The target, a bacterial protein containing a ribosome recycling factor domain: MALQLPLSQIGNISTLDPRTLTVQPWEKSLLDEITRAIINANLGLNPQNNGEVIIISVPVLTEERRKDLVKRARAEGENAKVSLRTQRKDANDMVKSLKDEGLSEDAVKNAELDVQNLTNSYSTKVDELVSVKEEDIMKV

The starting design, an 85-residue minibinder: MSKLEEKLKEIQEFLKFKQENKEYIEKNPNSPIGKKYKALKKKGLKAIVDIIAYALIELIAAGGDDEDDFEASLLKEELEKEENQ

Predicted complex (target, then binder):
């Protein structure tokens, strides 16, 4: 359920229209600091400080914004692949442990193949999901 | 404690410390109290930005088209990554 924001603690956060947020901080001295913090967060927002409130509009998706969103989607795909590499290493370490406990060479070999096949299958799925997301971003 | 409650606590600590020590911080910015204020200010401002971003995510999701839902999802994922670090 939605955030409930105590007005006395941070000020007033309200919607001006369906794509525009206003922020009225409790202390007007915070207007410039909050505006700079929003810009420094690199969320693609363009806050407007009029000396009394900060007006924040969700930006219209330009080609430049679409390219940035594609870049972020690719970064998420690479992070998933890094996680898959870590999981592959952990699984191979488990296979080594089973070999040390006396599993046959054939059982170890089959386990190693299963780890490789599973890892390759998930890596392919990650690439497919990133590609679908890239296509969705570029259509808009 | 919820993630929202944690952020409000960080904002309250920043504002309360600022108000209680306003004159001393202005005269002694590099003192131990001044350095504590700078750390509390950094956390407090980040918490304020995070709350604004949550409000924007809810606003975008309330708009209801596929483009808005996708952008809200990406922004939400960025916020969750920062909170889990």
């Amino acid at each position: 359920m939605a955030l409930q924001l105590p007005l006395s603690q941070i000020g007033n956060i309200s919607t001006l229209d369906p794509r525009t947020l206003t922020v009225q901080p409790w202390e007007k001295s915070l207007l410039d600091e909050i505006t700079r913090a929003i810009i420094n967060a690199n969320l693609g927002l363009n806050p407007q400080n009029n000396g009394e409130v900060i007006i924040i509009s969700v930006p219209v998706l330009t080609e430049e914004r679409r390219k940035d969103l594609v870049k972020r989607a690719r970064a998420e795909g690479e992070n998933a692949k890094v996680s898959l590499r870590t999981q592959r290493k952990d699984a191979n370490d488990m296979v080594k442990s089973l070999k040390d406990e006396g599993l046959s060479e054939d059982a170890v070999k089959n386990a190693e193949l299963d780890v490789q096949n599973l890892t390759n299958s998930y890596s392919t799925k990650v690439d497919e999901l990133v590609s679908v997301k890239e296509e969705d971003i570029m259509k808009v | 404690m919820s993630k929202l409650e944690e952020k409000l606590k960080e904002i309250q600590e920043f504002l309360k410390f600022k108000q209680e020590n306003k004159e001393y911080i202005e005269k002694n910015p590099n003192s131990p109290i001044g350095k504590k204020y700078k750390a509390l200010k950094k956390k407090g401002l980040k918490a304020i930005v995070d709350i604004i971003a949550y409000a924007l995510i809810e606003l975008i999701a309330a708009g209801g088209d596929d483009e808005d839902d996708f952008e809200a999802s990406l922004l939400k994922e960025e916020l969750e990554k920062e909170e889990n670090q």

The binder lays three helices against the target. Helix 1 meets target Pro6, Gln9, Ile10, Glu27 and Leu30. Helix 2 runs from target Glu33 across a nonpolar stretch that includes Ile34, Ala37, Ile38, Val23 and Leu21, and ends by the Thr15 to Thr20 segment. Helix 3 reaches target Arg19 and Leu69. All structures and effects here are computed, not measured, with each effect drawn from a comparison of predicted interfaces.

Each trial mutates the best design so far, which at first is the starting design.

What does Ile48Ala do in helix 2?

Prediction: The modelled interface deteriorates. Ile48 rests against target Ile34, while the alanine variant has no reliable pose. The likely cause is that a lone methyl group cannot reach this hydrophobic partner.

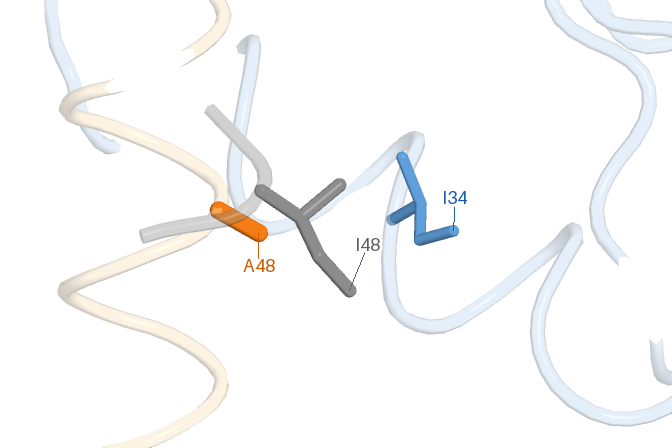
Ile48Ala, overlaid on the earlier pose near target Ile34, with the old side chain gray, the new one orange and target residues blue. Here and below, any dashes link polar atoms that lie close in one sampled model; the text counts only contacts that most of the models share.

How does Glu71Ile fare in helix 3?

Prediction: Predicted binding is greatly improved, and the mutation is kept. The glutamate only grazes target Arg19, Val58 and Leu61, whereas isoleucine packs against target Pro59. The binder also shifts, and its Glu67 gains a hydrogen bond to the backbone of target Leu61. Removing a charge from a largely nonpolar spot probably helps.

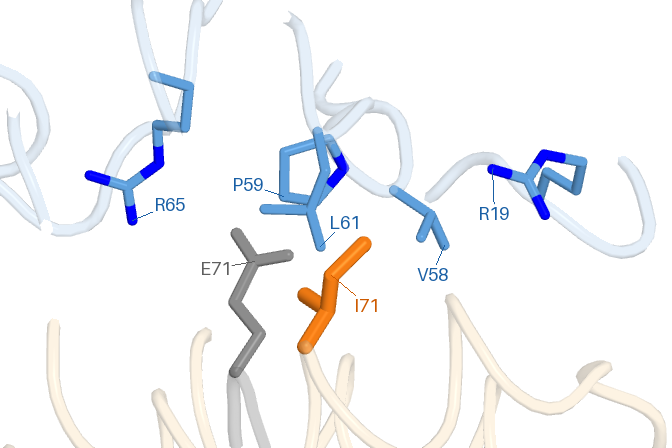
Glu71Ile with target Arg19, Val58, Pro59 and Leu61.

What happens with Leu59Gln and Glu78Arg together?

Prediction: The pair is predicted to strengthen binding, and both are carried forward. At the end of helix 2, Leu59 simply leans on target Pro18 through Leu21. Glutamine hydrogen-bonds to target Thr15 and the backbone of Asp17, Pro18 and Thr20. In helix 3, Glu78 sits near the like charge of target Glu76. Arginine still packs against target Leu43, and adds a hydrogen bond to its backbone and a salt bridge to target Glu64. Both changes look sensible, but their contributions cannot be separated.

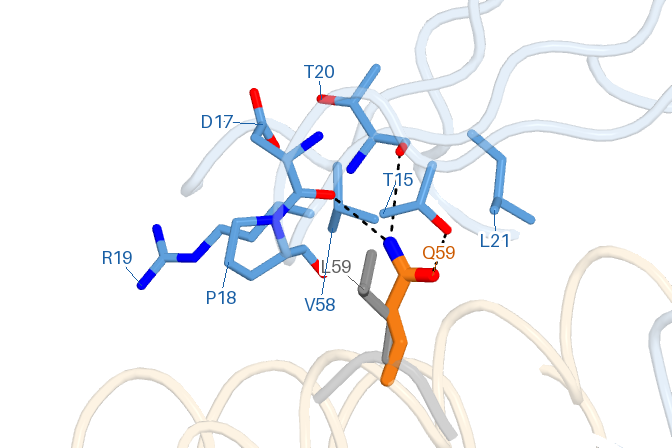
Leu59Gln with target Thr15, Asp17, Pro18 and Thr20.

What about Leu74Arg in helix 3?

Prediction: The mutation is predicted to be harmless, without any gain, so leucine stays. Leu74 lies against target Glu64. Arginine could in principle pair with that acid, but it only brushes it.

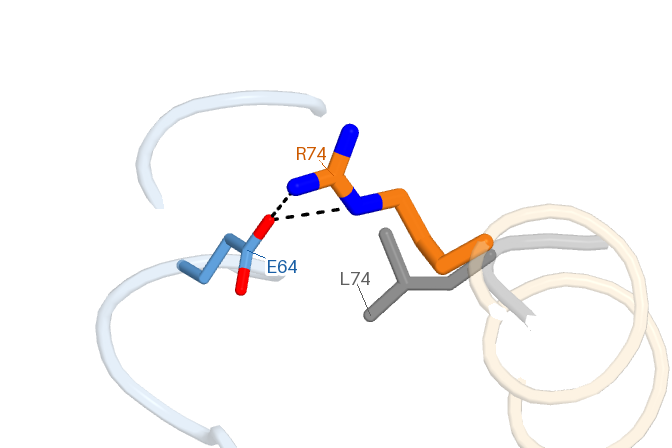
Leu74Arg beside target Glu64.

How does the binder respond to Ile48Met?

Prediction: The modelled interface improves, and methionine joins the best design so far. Both side chains contact target Ile10 and Ile34, but helix 1 gains packing, with binder Leu4, Leu8 and Ile11 meeting target Ala2, Leu5 and Ile10 respectively. A flexible, unbranched side chain may let that helix settle more closely.

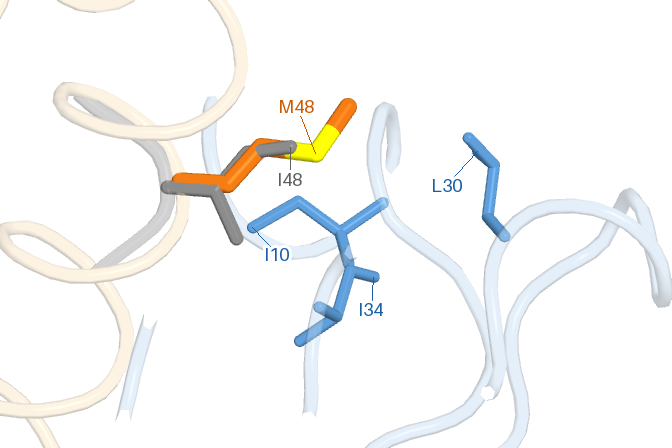
Ile48Met with target Ile10, Leu30 and Ile34.

What comes of pairing Lys41Ile with Phe70Leu?

Prediction: This variant is predicted to bind far worse. In helix 2, Lys41 forms a salt bridge with target Glu33, which isoleucine cannot replace. In helix 3, Phe70 lies on target Glu64, Arg65 and Asp68, while leucine meets target Leu61, Ile137 and Val140 instead. Either the lost charge pair or the rearranged packing could be responsible.

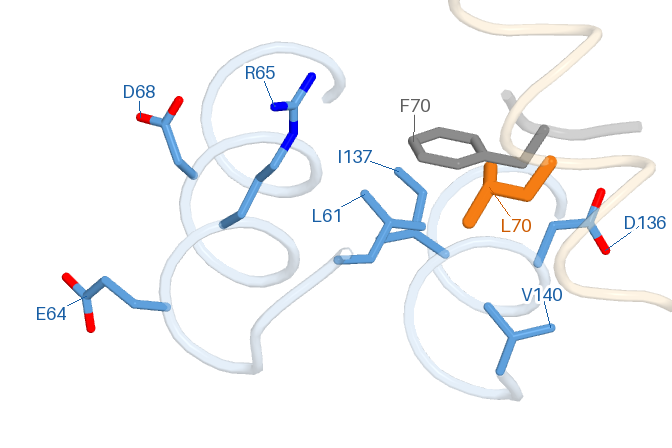
Phe70Leu with target Leu61, Glu64, Arg65, Asp68, Ile137 and Val140.

What is the effect of Ile11Phe in helix 1?

Prediction: It is predicted to weaken binding. The ring keeps isoleucine's contact with target Ile10 and adds target Leu30, but binder Leu4 and Leu8 lose their hold on target Ala2 and Leu5. The extra bulk may nudge the helix out of place.

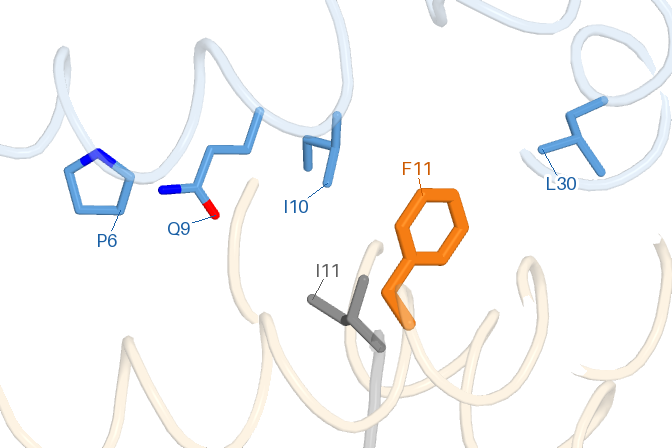
Ile11Phe with target Pro6, Gln9, Ile10 and Leu30.

How do Gln12Leu and Leu45His fare together?

Prediction: The modelled interface deteriorates sharply. In helix 1, Gln12 packs against target Gln9, which leucine hardly reaches. In helix 2, binder Leu45 rests on target Glu33, while histidine hydrogen-bonds to it and contacts target Ala37. The pose shifts, and helix 1 loses contact with target Ala2, Leu3 and Leu5. Neither mutation can be blamed alone.

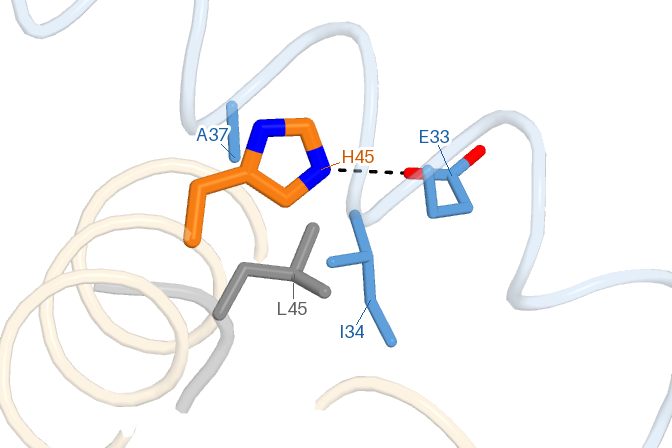
Leu45His with target Glu33, Ile34 and Ala37.

What does Asp68Asn do in helix 3?

Prediction: Predicted binding is essentially unchanged, and aspartate is retained. Its salt bridge with target Arg19 becomes a hydrogen bond, suggesting that a neutral polar partner serves about as well here.

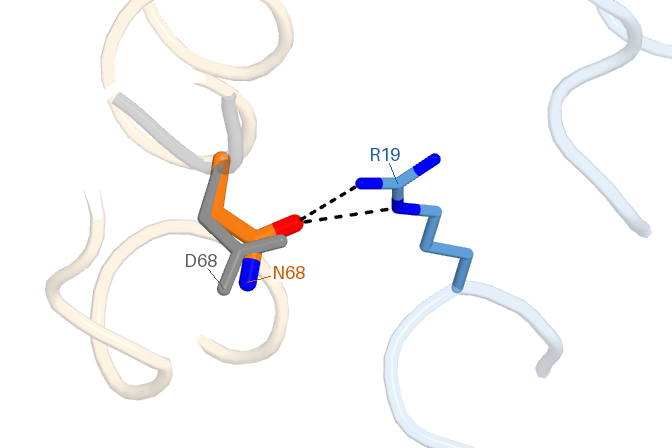
Asp68Asn beside target Arg19.

What follows from combining Glu67Leu and Leu75Ala?

Prediction: The combination is predicted to be very harmful. These helix 3 residues lie against target Arg19 and target Leu45 respectively, and with both replaced the complex cannot be modelled with confidence. One mutation removes an acid beside an arginine and the other removes hydrophobic bulk, so either might matter.

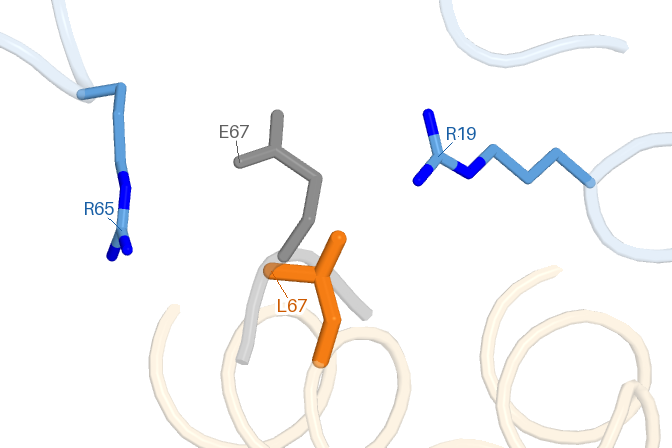
Glu67Leu, overlaid on the earlier pose near target Arg19 and Arg65.

And Leu75Thr on its own?

Prediction: Predicted binding is greatly reduced. Leucine packs against target Leu45, but the shorter, more polar threonine scarcely reaches it or target Leu43. This patch appears to need a sizeable hydrophobic side chain, which could also account for the previous result.

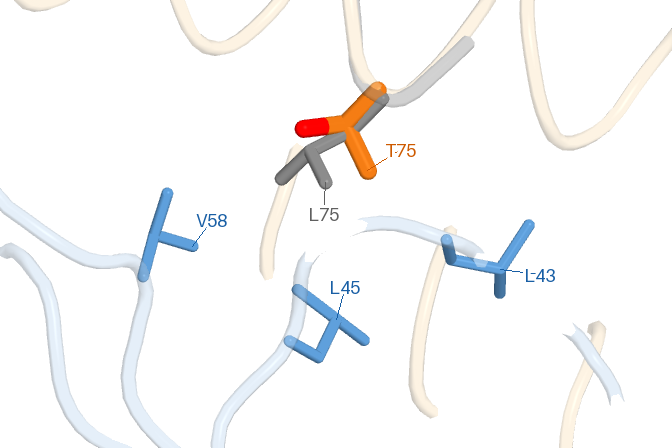
Leu75Thr with target Leu43, Leu45 and Val58.

How does Ala53Asp play out in helix 2?

Prediction: It is predicted to weaken binding severely. Ala53 makes only glancing contact with target Leu43, yet aspartate leaves no dependable pose. A larger, charged group probably cannot be accommodated in these nonpolar surroundings.

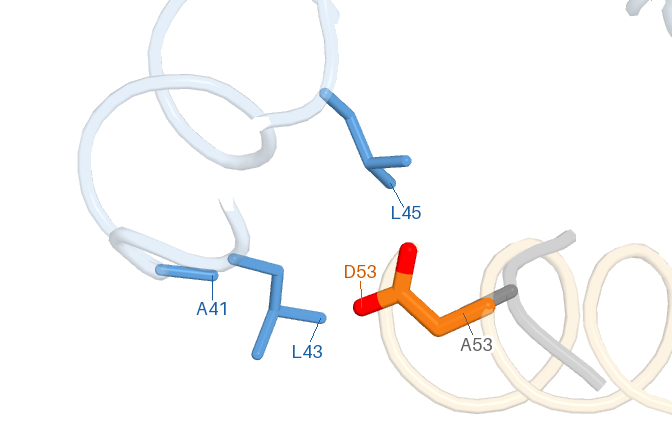
Ala53Asp with target Ala41, Leu43 and Leu45.

What happens with Ile71Thr?

Prediction: The modelled interface holds about level, so isoleucine stays. By now, Ile71 packs against target Arg19, Val58 and Leu61. Threonine gives up Val58 but hydrogen-bonds to Arg19. Given the earlier result for glutamate, the position seems to suit a compact, uncharged side chain, even one with a hydroxyl.

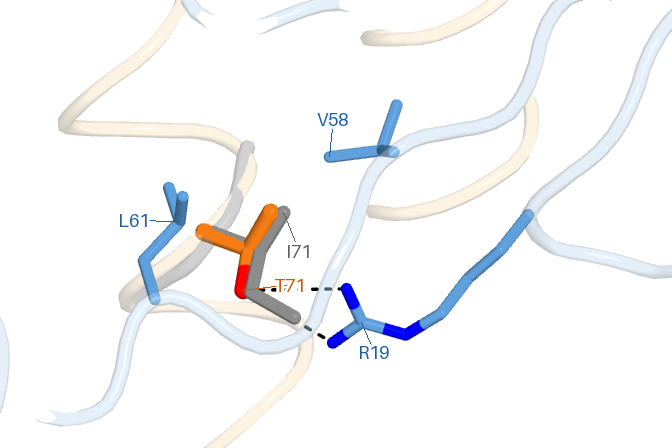
Ile71Thr with target Arg19, Val58 and Leu61.

What is the effect of Val49Ile in helix 2?

Prediction: The variant is predicted to bind worse. Both residues contact target Ala37 and Ile38, but binder Ile51 loses its packing against target Ile10. The contacts explain little, though the added carbon may crowd a snug fit.

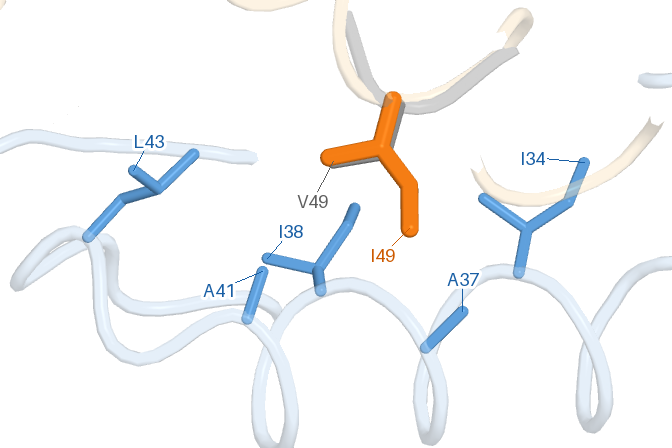
Val49Ile with target Ile34, Ala37, Ile38 and Ala41.

How does Leu74Ile compare?

Prediction: Predicted binding is about the same, and the mutation is not adopted. The side chain trades target Glu64 for target Leu61. With arginine also tolerated, position 74 appears undemanding.

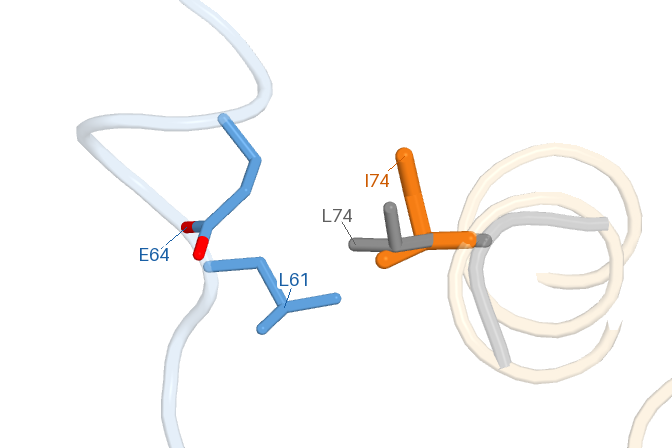
Leu74Ile with target Leu61 and Glu64.

What about Met48Tyr?

Prediction: This mutation is predicted to be harmful. Tyrosine keeps methionine's partners, target Ile10 and Ile34, and even hydrogen-bonds to the backbone of target Ile10. However, helix 1 loses packing against target Ala2, Leu5 and Gln9. As at binder position 11, a rigid ring seems to disturb its neighbors.

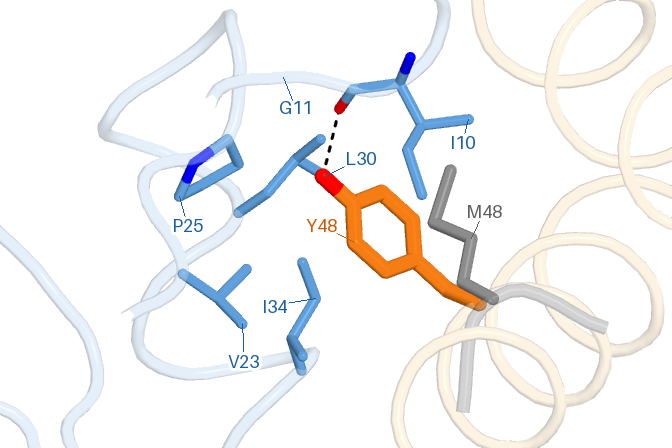
Met48Tyr with target Ile10, Val23, Leu30 and Ile34.

How does the design respond to Phe70Lys?

Prediction: The change is predicted to be neutral, so phenylalanine remains. Lysine keeps contact with target Arg65, gives up target Glu64 and Asp68, and approaches the like charge of target Arg72. The ring therefore looks dispensable. That casts suspicion on Lys41Ile in the earlier pair, although leucine at position 70 could have had its own cost.

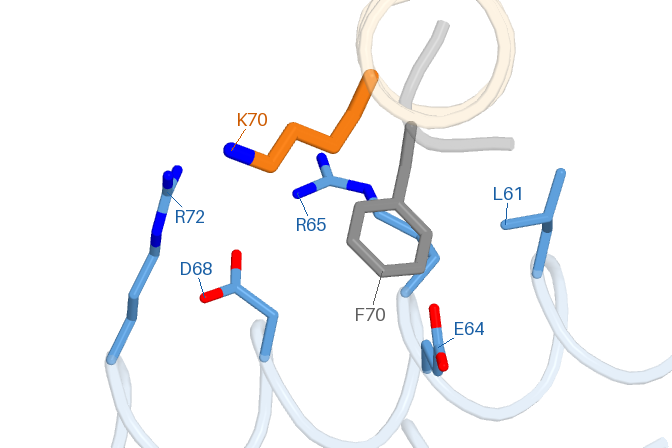
Phe70Lys with target Glu64, Arg65, Asp68 and Arg72.

What do Lys18Tyr and Tyr54Ile do together?

Prediction: The modelled interface is much as before, and neither is kept. In helix 1, tyrosine replaces Lys18's salt bridge to target Glu27 with packing and preserves the hydrogen bond to target Ser29. In helix 2, isoleucine contacts target Leu3 just as Tyr54 does. This salt bridge appears replaceable, at least in this combination.

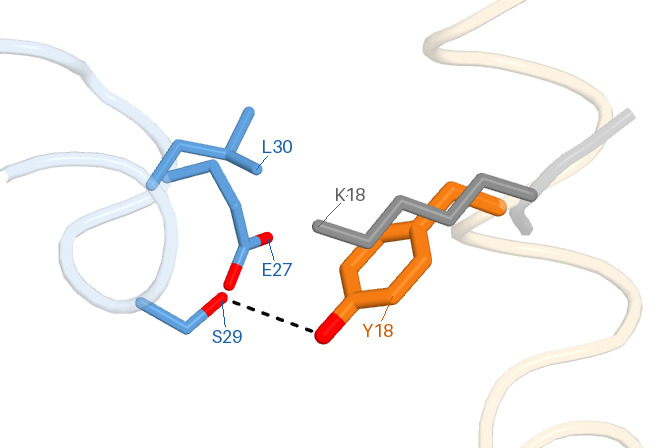
Lys18Tyr with target Glu27, Ser29 and Leu30.

What comes of Leu15Met with Lys18Arg in helix 1?

Prediction: Predicted binding is effectively unchanged, so the pair is set aside. Leu15 only skims target Gln9 and Leu30, while methionine packs against target Glu27 and Leu30. Arginine keeps lysine's bonds to target Glu27 and Ser29 and adds Leu30. Why the extra contact brings no gain is unclear.

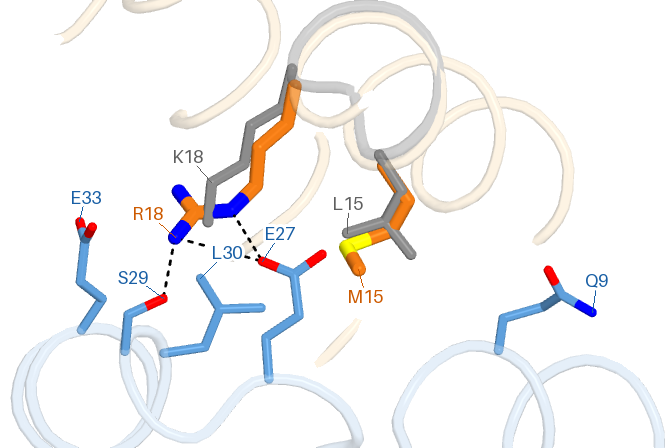
Leu15Met and Lys18Arg with target Gln9, Glu27, Ser29 and Leu30.

The best design overall carries Ile48Met, Leu59Gln, Glu71Ile and Glu78Arg. It has a confidently modelled interface and is predicted to bind far better than the starting design.

Its sequence: MSKLEEKLKEIQEFLKFKQENKEYIEKNPNSPIGKKYKALKKKGLKAMVDIIAYALIEQIAAGGDDEDDFIASLLKERLEKEENQ

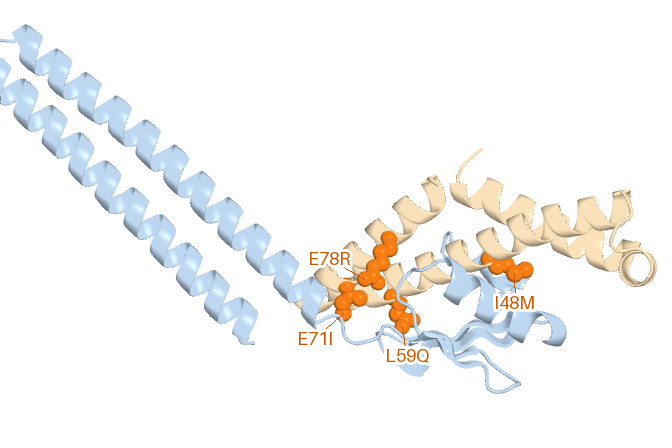
The final complex, with the target pale blue, the binder pale orange and side chains that differ from the start shown as orange spheres.

So what does this target want from a binder? The predictions favor nonpolar side chains of the right size along its hydrophobic surface. At binder position 48, facing target Ile10 and Ile34, flexible methionine does better than isoleucine, while alanine seems too small and tyrosine too bulky. They also favor isoleucine at binder position 11, valine at 49 against target Ala37 and Ile38, alanine at 53 beside target Leu43, and leucine at 75 against target Leu45. Binder position 71, near target Arg19, Val58 and Leu61, does best with a compact, uncharged residue.

Around that core, the predictions favor the pairing of binder Gln59, which bonds to the target's Thr15 to Thr20 segment, with binder Arg78, which reaches target Leu43 and Glu64. Keeping binder Lys41 opposite target Glu33 is prudent, though it is never tested alone. Binder positions 18, 68, 70 and 74 appear more forgiving.

The changes to avoid, by these predictions, are acids at binder positions 53 and 71, rings at 11 and 48, extra bulk at 49 and a small polar residue at 75. A new hydrogen bond or contact is not enough by itself, especially when helix 1 loses its packing in exchange.